The target is bacterial methylmalonyl-CoA epimerase.

Target sequence: MLALDHVGIAVRHLSDAARVYETLLGLTITERYELPAEGVRIAFVRSGAVDLEFLEPVGDGGPLATFLATRGPGLHHVAFRVPDLKAALAAAVAGGATPVEPAPRRGARGSLIAFLHPSTAGGVLVELVER

Starting nanobody, numbered sequentially: QGQLVESGGGLVQPGGSLRLSCADAGSYFRFDDMAWYRQAPGKERELVARIDTRGSAKYADFVKGRFTISRDNAKSTLYLQMNSLKPEDTAMYYCARIAETPFRDRRYWGQGTRVTVSA

This is the structural model for those sequences.
Amino acid sequence: MLALDHVGIAVRHLSDAARVYETLLGLTITERYELPAEGVRIAFVRSGAVDLEFLEPVGDGGPLATFLATRGPGLHHVAFRVPDLKAALAAAVAGGATPVEPAPRRGARGSLIAFLHPSTAGGVLVELVER
Amino acid sequence: QGQLVESGGGLVQPGGSLRLSCADAGSYFRFDDMAWYRQAPGKERELVARIDTRGSAKYADFVKGRFTISRDNAKSTLYLQMNSLKPEDTAMYYCARIAETPFRDRRYWGQGTRVTVSA
């Protein structure tokens, strides 16, 4: 059984998300990451067993900046935990999924991650994260 | 396997018009942003226009209202209507499908269609 690990949410500023979730929902930011080489800042909020991952673009040239400019802030992707990313990717590809990138990469928290093209899930970007 | 095939290029006089098309045989078209790029001899490939999955478009500054990008998701076809063509628009024009993650995008390119604007 795959567990939902996090939901990615694109925001213009991490402070906007903190205000909403701290003020209205009583949650707090538990982790922050600055990833300038990737063009993003990230904040995590824990809600039960699942995290909310807020993503703010750094600069205006990357995919996240483009997402915000064209689609506005909102839900970006969902992520599921897998015990073995290589095996999970192989199974997903055998089942007809297409990885967006040719190889896994490290995510903000150091885990191996991969993204499946949204054609796999009817327009939803799915992340697999090894945990 | 999904492949992008451009058509509609050709020779046209200054002030003329052309309509470029890009057909995608694959199943990915409707889920991705689409774009037109161009490359003149000796220059780097540059963005002309980009259109998201819902039809919202952005244009390079040099377009100045002369070109219109559009998409037909039912036919998996991208279009570029080019009006008021100038000699500096002479280039190879490429269709691109853009698959995104939060960190990177991956572009899938067609083979290109040549546009020549000369007297």

All structures and changes in binding described here are computed predictions rather than measurements.

## Variant 1

Q: Binder Phe31, in CDR1, rests on target Pro118, Ser119, Gly122 and Gly123. In CDR3, Pro102 meets target Leu55, His76 and Phe115, while Phe103 covers target Glu38, Val40, Ile42, Arg105 and Phe115. With the starting design as the baseline, does F31M/P102Y/F103H improve binding?

A: No, predicted binding declines sharply. The variant has no reliable modelled pose, and the loss cannot be assigned to any one mutation.

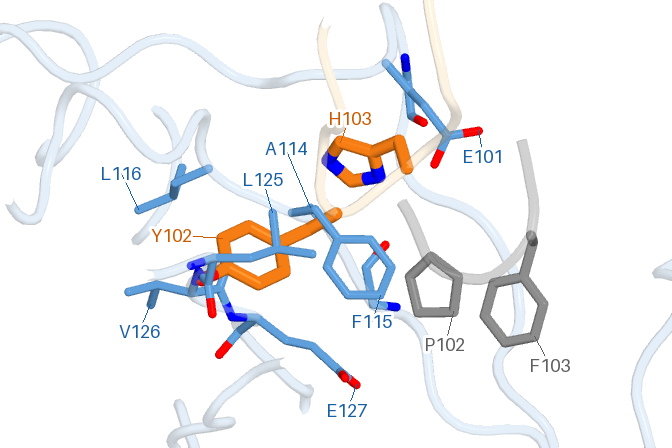
P102Y/F103H is overlaid on the baseline pose near target Ile113, Phe115 and Leu125, with old side chains gray, new ones orange and target residues blue. Each close-up shows one of several predicted models, with close polar atoms joined by dashes; the text follows the consensus of the predictions, so the two can differ.

## Variant 2

Q: P102F alone replaces the CDR3 proline lying against target Leu55, His76 and Phe115. In which direction does it push binding?

A: Steeply downward, by prediction, leaving no dependable pose. Proline is compact and restricts the backbone, so phenylalanine may both crowd the site and loosen the loop.

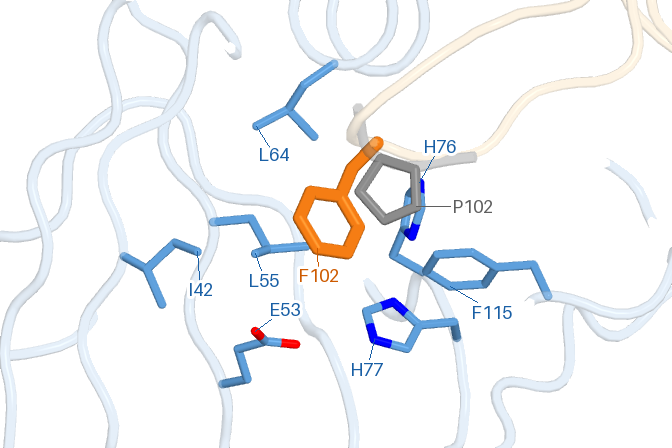
P102F is shown with target Leu55, His76, His77 and Phe115.

## Variant 3

Q: P102M swaps the same proline, beside target Leu55, His76 and Phe115, for a flexible hydrophobic residue. Does this variant bind more tightly or more loosely than the baseline?

A: More loosely, though the predicted loss is smaller than with phenylalanine. Its placement is again uncertain. Methionine may adapt better than an aromatic ring while still lacking proline's shape and rigidity.

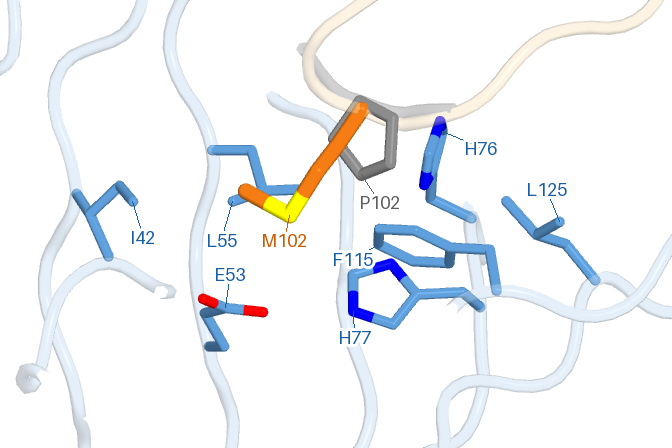
P102M appears among target Leu55, His76 and Phe115.

## Variant 4

Q: Binder Phe31 covers the target patch from Pro118 to Gly123. In CDR3, Arg97 grazes target His117, and Thr101 sits against target Val100, Glu101 and Phe115. True or false: F31A/R97H/T101K weakens binding.

A: True, it is predicted to become much weaker. No trustworthy pose emerges. Removing the Phe31 ring or crowding in a long lysine could each contribute, but their effects are not separated.

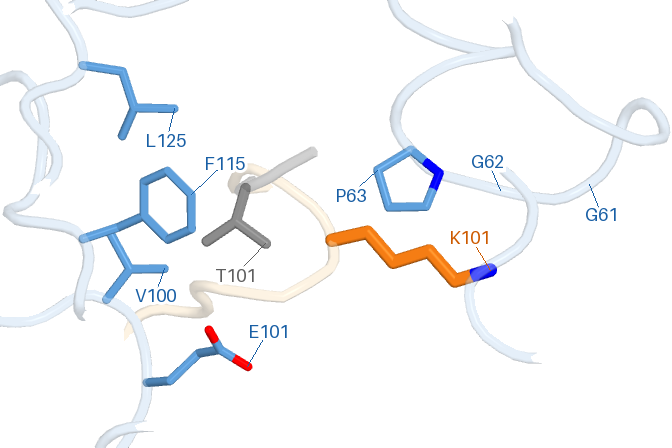
T101K is superimposed on the baseline pose beside target Val100, Glu101 and Phe115.

## Variant 5

Q: F31M/E100N/P102R changes binder Phe31, on the target's Pro118 patch, Glu100, against target Pro63, and Pro102, against target Leu55, His76 and Phe115. Does the variant gain or lose affinity?

A: It loses a great deal of predicted affinity and cannot be placed with confidence. A long, charged arginine plausibly suits the proline site poorly, although the other mutations may share responsibility.

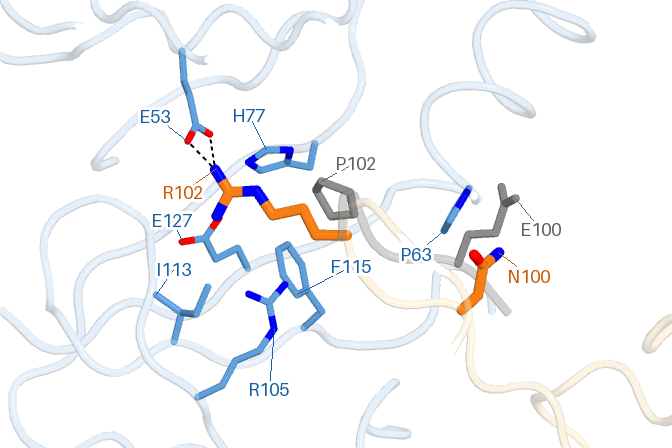
E100N/P102R is drawn with target Glu53, Pro63, His77 and Phe115.

## Variant 6

Q: Arg106, in the binder's CDR3, only brushes target Val100, Glu101 and Pro102. Is the R106S variant a weaker or stronger partner?

A: Weaker, the prediction suggests, even though Ser106 forms a hydrogen bond to the backbone of target Val100. That bond may not compensate for losing a longer side chain's reach along this target loop.

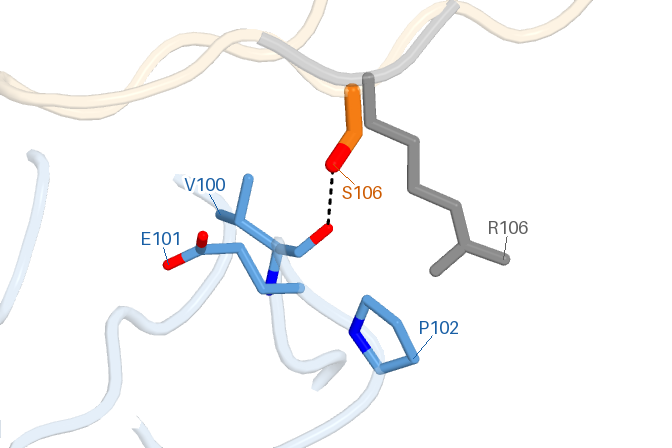
R106S is shown beside target Val100, Glu101 and Pro102.

## Variant 7

Q: F31K puts lysine where the CDR1 phenylalanine meets target Pro118, Ser119, Gly122 and Gly123. Does it improve on the baseline?

A: No, computed binding falls a long way, and no convincing pose remains. This uncharged patch, rich in exposed backbone, probably accommodates a flat nonpolar ring better than a flexible, charged chain.

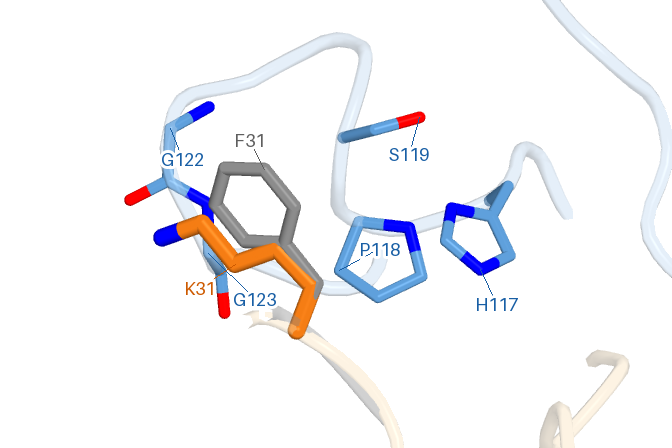
F31K is laid over the baseline pose near target Pro118, Ser119, Gly122 and Gly123.

## Variant 8

Q: In CDR3, Glu100 touches target Pro63, Phe103 lies among target Val40, Ile42 and Phe115, and Arg104 forms a salt bridge with target Glu38 near the like-charged Arg105. Which way does E100L/F103W/R104M push binding?

A: Downward, in the prediction. Leu100 meets target Phe67, Trp103 reaches target Leu35 and Ile113 but leaves Ile42, and Met104 shifts to target Glu101 and Pro102. Binder Thr101 also gains a hydrogen bond to target Glu101. Losing the salt bridge may outweigh these additions, though that change is not isolated.

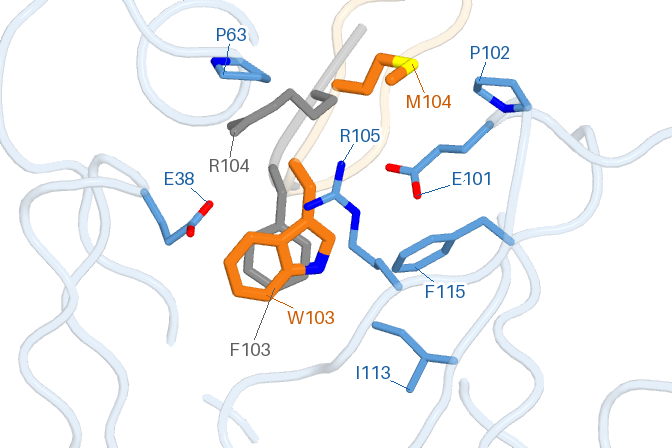
F103W/R104M appears with target Glu38, Glu101, Arg105 and Phe115.

## Variant 9

Q: T53S removes a methyl group from a CDR2 threonine that scarcely reaches target Arg71. Does the variant bind more tightly or more loosely?

A: Far more loosely, by prediction, with no reliable pose. So faint a contact does not explain a loss this large.

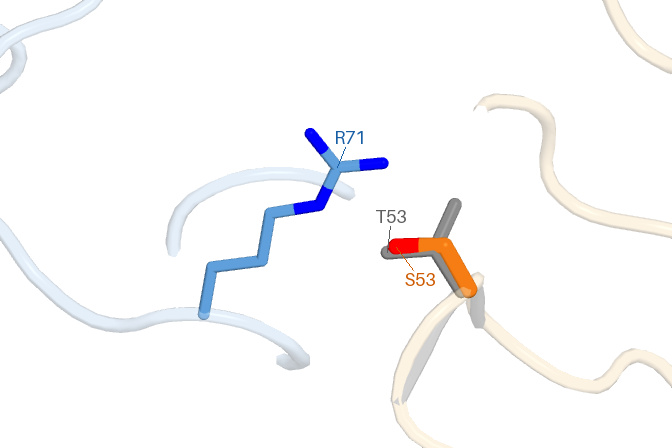
T53S is overlaid on the baseline pose next to target Arg71.

## Variant 10

Q: CDR1 Tyr28 hydrogen-bonds to target Thr98 and also leans on His117 and Ser119. Binder Glu100 meets target Pro63, and binder Phe103 covers the area around target Val40 and Phe115. True or false: Y28Q/E100W/F103Y makes a weaker binder.

A: True, and the predicted loss is large. The pose is unresolved, so neither the lost CDR1 ring nor the added CDR3 bulk can be singled out. The starting design remains the baseline.

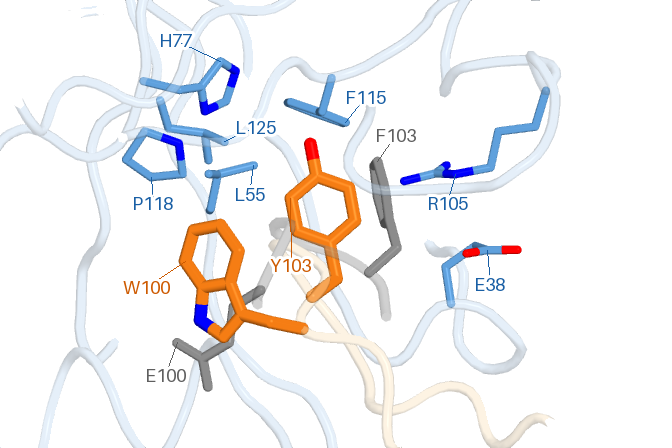
E100W/F103Y is drawn with target Glu38, His77, Arg105 and Phe115.

## Variant 11

Q: Asp52, in CDR2, makes only glancing contact with target Thr70 and Arg71. Does D52T gain or lose affinity?

A: It gains predicted affinity and becomes the baseline. Thr52 settles against both residues of this target helix. Its branched, neutral side chain may fit more snugly and cost less to remove from water than a carboxylate that forms no salt bridge.

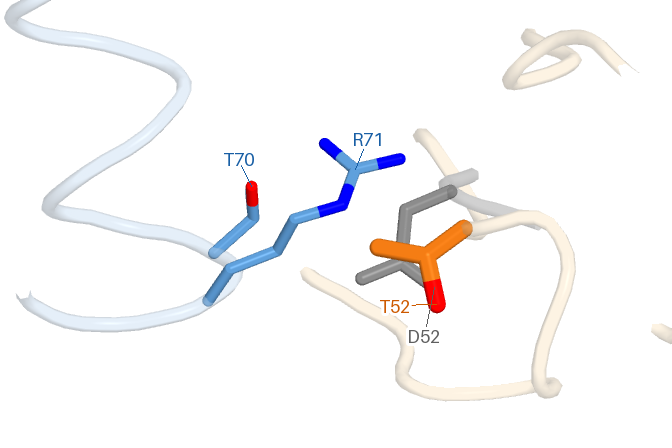
D52T is shown beside target Thr70 and Arg71.

## Variant 12

Q: Y28L/F31Y/E100L replaces binder Tyr28, hydrogen-bonded to target Thr98, Phe31, on the target's Pro118 patch, and Glu100, against target Pro63. Is this variant a weaker or stronger partner?

A: Much weaker, according to the prediction, and its position on the target is uncertain. An added hydroxyl at position 31 could be awkward to bury, but either leucine might also matter.

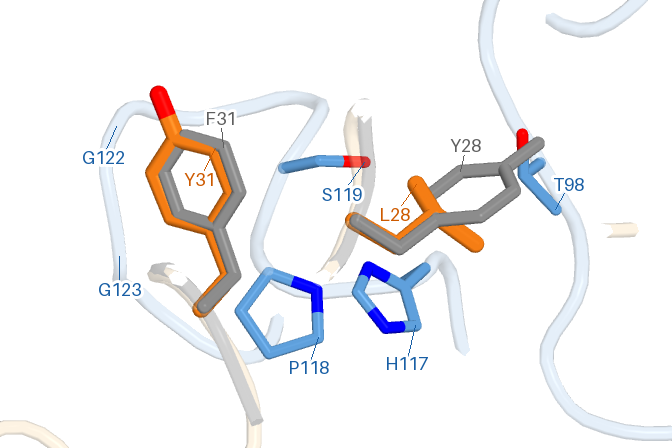
Y28L/F31Y appears with target Thr98, His117, Pro118 and Ser119.

## Variant 13

Q: Y28F removes the hydroxyl from binder Tyr28, which hydrogen-bonds to target Thr98 and lies against Thr98, His117 and Ser119. Does binding improve?

A: No, predicted binding is on a par, and the baseline keeps tyrosine. Phe28 loses the hydrogen bond but preserves the packing, suggesting that the hydroxyl adds little.

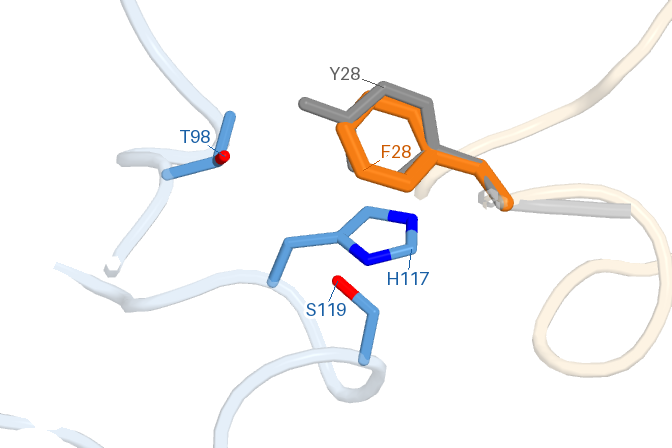
Y28F is drawn against target Thr98, His117 and Ser119.

## Variant 14

Q: In the current baseline, CDR1 Asp33 forms a salt bridge with target Arg71. Binder Phe103 contacts target Val40, Ile42, Arg105 and Phe115, and binder Arg106 hydrogen-bonds to the backbone of target Val100. In which direction does D33V/F103T/R106Q push binding?

A: Upward, by prediction, and all three mutations join the baseline. Val33 gives up the salt bridge and just grazes target Thr66. Thr103 touches target Glu38 and Val40 and hydrogen-bonds to Arg105, while Gln106 lies along target Val100, Glu101 and Pro102.

Elsewhere, binder Arg54 gains packing against target Thr70 and a hydrogen bond to its backbone, and binder Phe31 trades target Gly122 for His117. Binder Tyr28 and Thr52 lose their packing with target Ser119 and Arg71, respectively. A better polar fit in CDR3 may outweigh the losses, but the credit belongs to the combination.

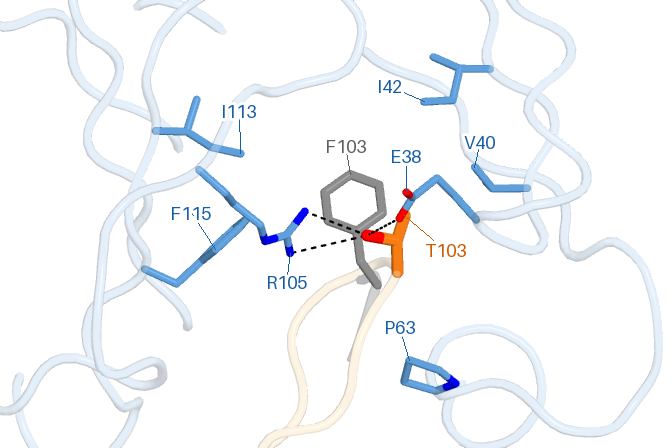
F103T is shown among target Glu38, Val40, Arg105 and Phe115.

## Variant 15

Q: CDR3 Arg107 has no persistent contact with the target. Does R107P bind more tightly or more loosely than the baseline?

A: Much more loosely, in the computed comparison. Pro107 also makes no lasting contact, and binder Tyr28 regains target Ser119, so the contacts do not explain the drop. Proline may distort the backbone supporting CDR3.

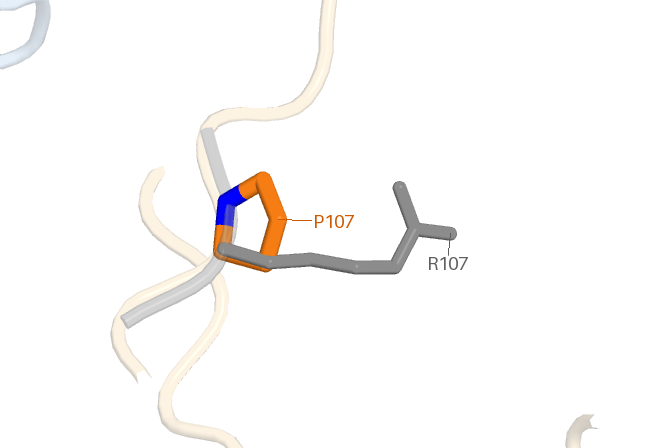
R107P is shown with no target residue near enough to draw.

## Variant 16

Q: Binder Glu100 now rests against target Pro63 and Thr66. True or false: E100Q weakens binding.

A: False, it is predicted to become stronger, and the mutation is carried forward. Gln100 touches the same residues. A neutral amide of similar size probably sits more comfortably than a carboxylate on this uncharged part of the helix.

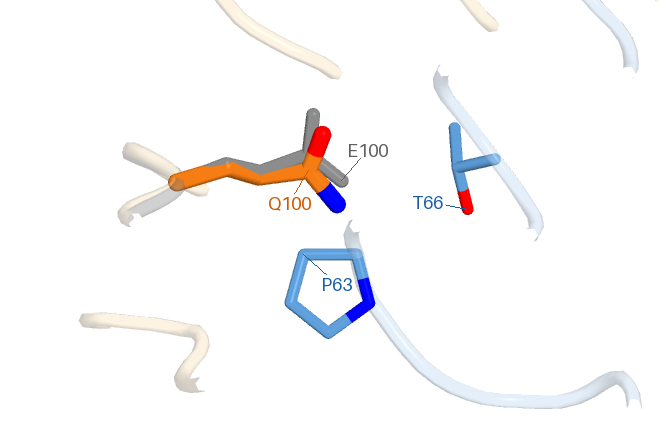
E100Q appears beside target Pro63 and Thr66.

## Variant 17

Q: Binder Phe31 now covers target His117, Pro118, Ser119 and Gly123. Does F31T gain or lose affinity?

A: It loses predicted affinity, so phenylalanine stays. Thr31 only skims target His117 and Pro118, apparently too short to cover the patch.

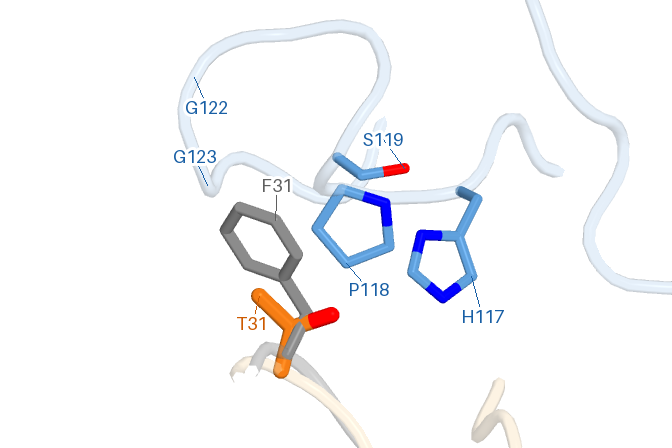
F31T is drawn with target His117, Pro118, Ser119 and Gly123.

## What the predictions favor

The best design carries D33V/D52T/E100Q/F103T/R106Q and is predicted to bind far better than the start, with a confidently modelled interface.

Final sequence: QGQLVESGGGLVQPGGSLRLSCADAGSYFRFDVMAWYRQAPGKERELVARITTRGSAKYADFVKGRFTISRDNAKSTLYLQMNSLKPEDTAMYYCARIAQTPTRDQRYWGQGTRVTVSA

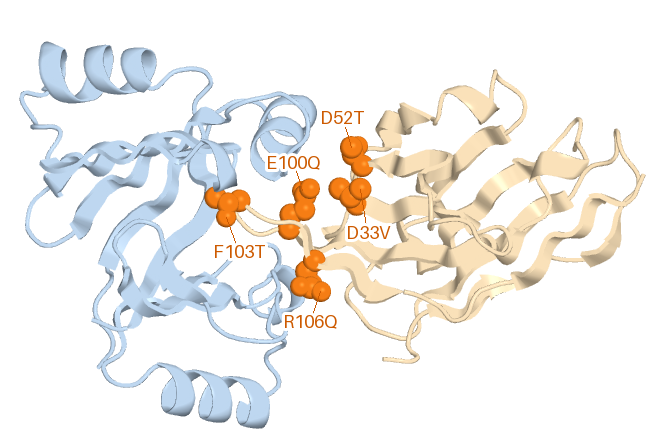
The final complex shows the target in pale blue and the binder in pale orange, with side chains that differ from the start as orange spheres.

In CDR1, the predictions favor phenylalanine at 31 against the target's Pro118 patch. Tyrosine and phenylalanine serve about equally at 28, and Asp32, never varied, hydrogen-bonds to target His117. Along the target helix from Pro63 to Arg71, neutral Thr52 and Gln100 are preferred to acidic residues, with binder Arg54 adding a hydrogen bond to the target backbone.

In CDR3, they favor compact Pro102 beside target His76 and Phe115, flanked by threonines that hydrogen-bond to target Arg105. Binder Arg104 pairs with target Glu38, while Gln106 and Tyr108 engage the target loop around Val100. Val33, Thr103 and Gln106 are supported only as a set.

The predictions argue against larger residues at binder position 102, lysine or threonine at 31, and serine at 106. They also disfavor serine at 53 and proline at 107, although those positions make little or no contact with the target.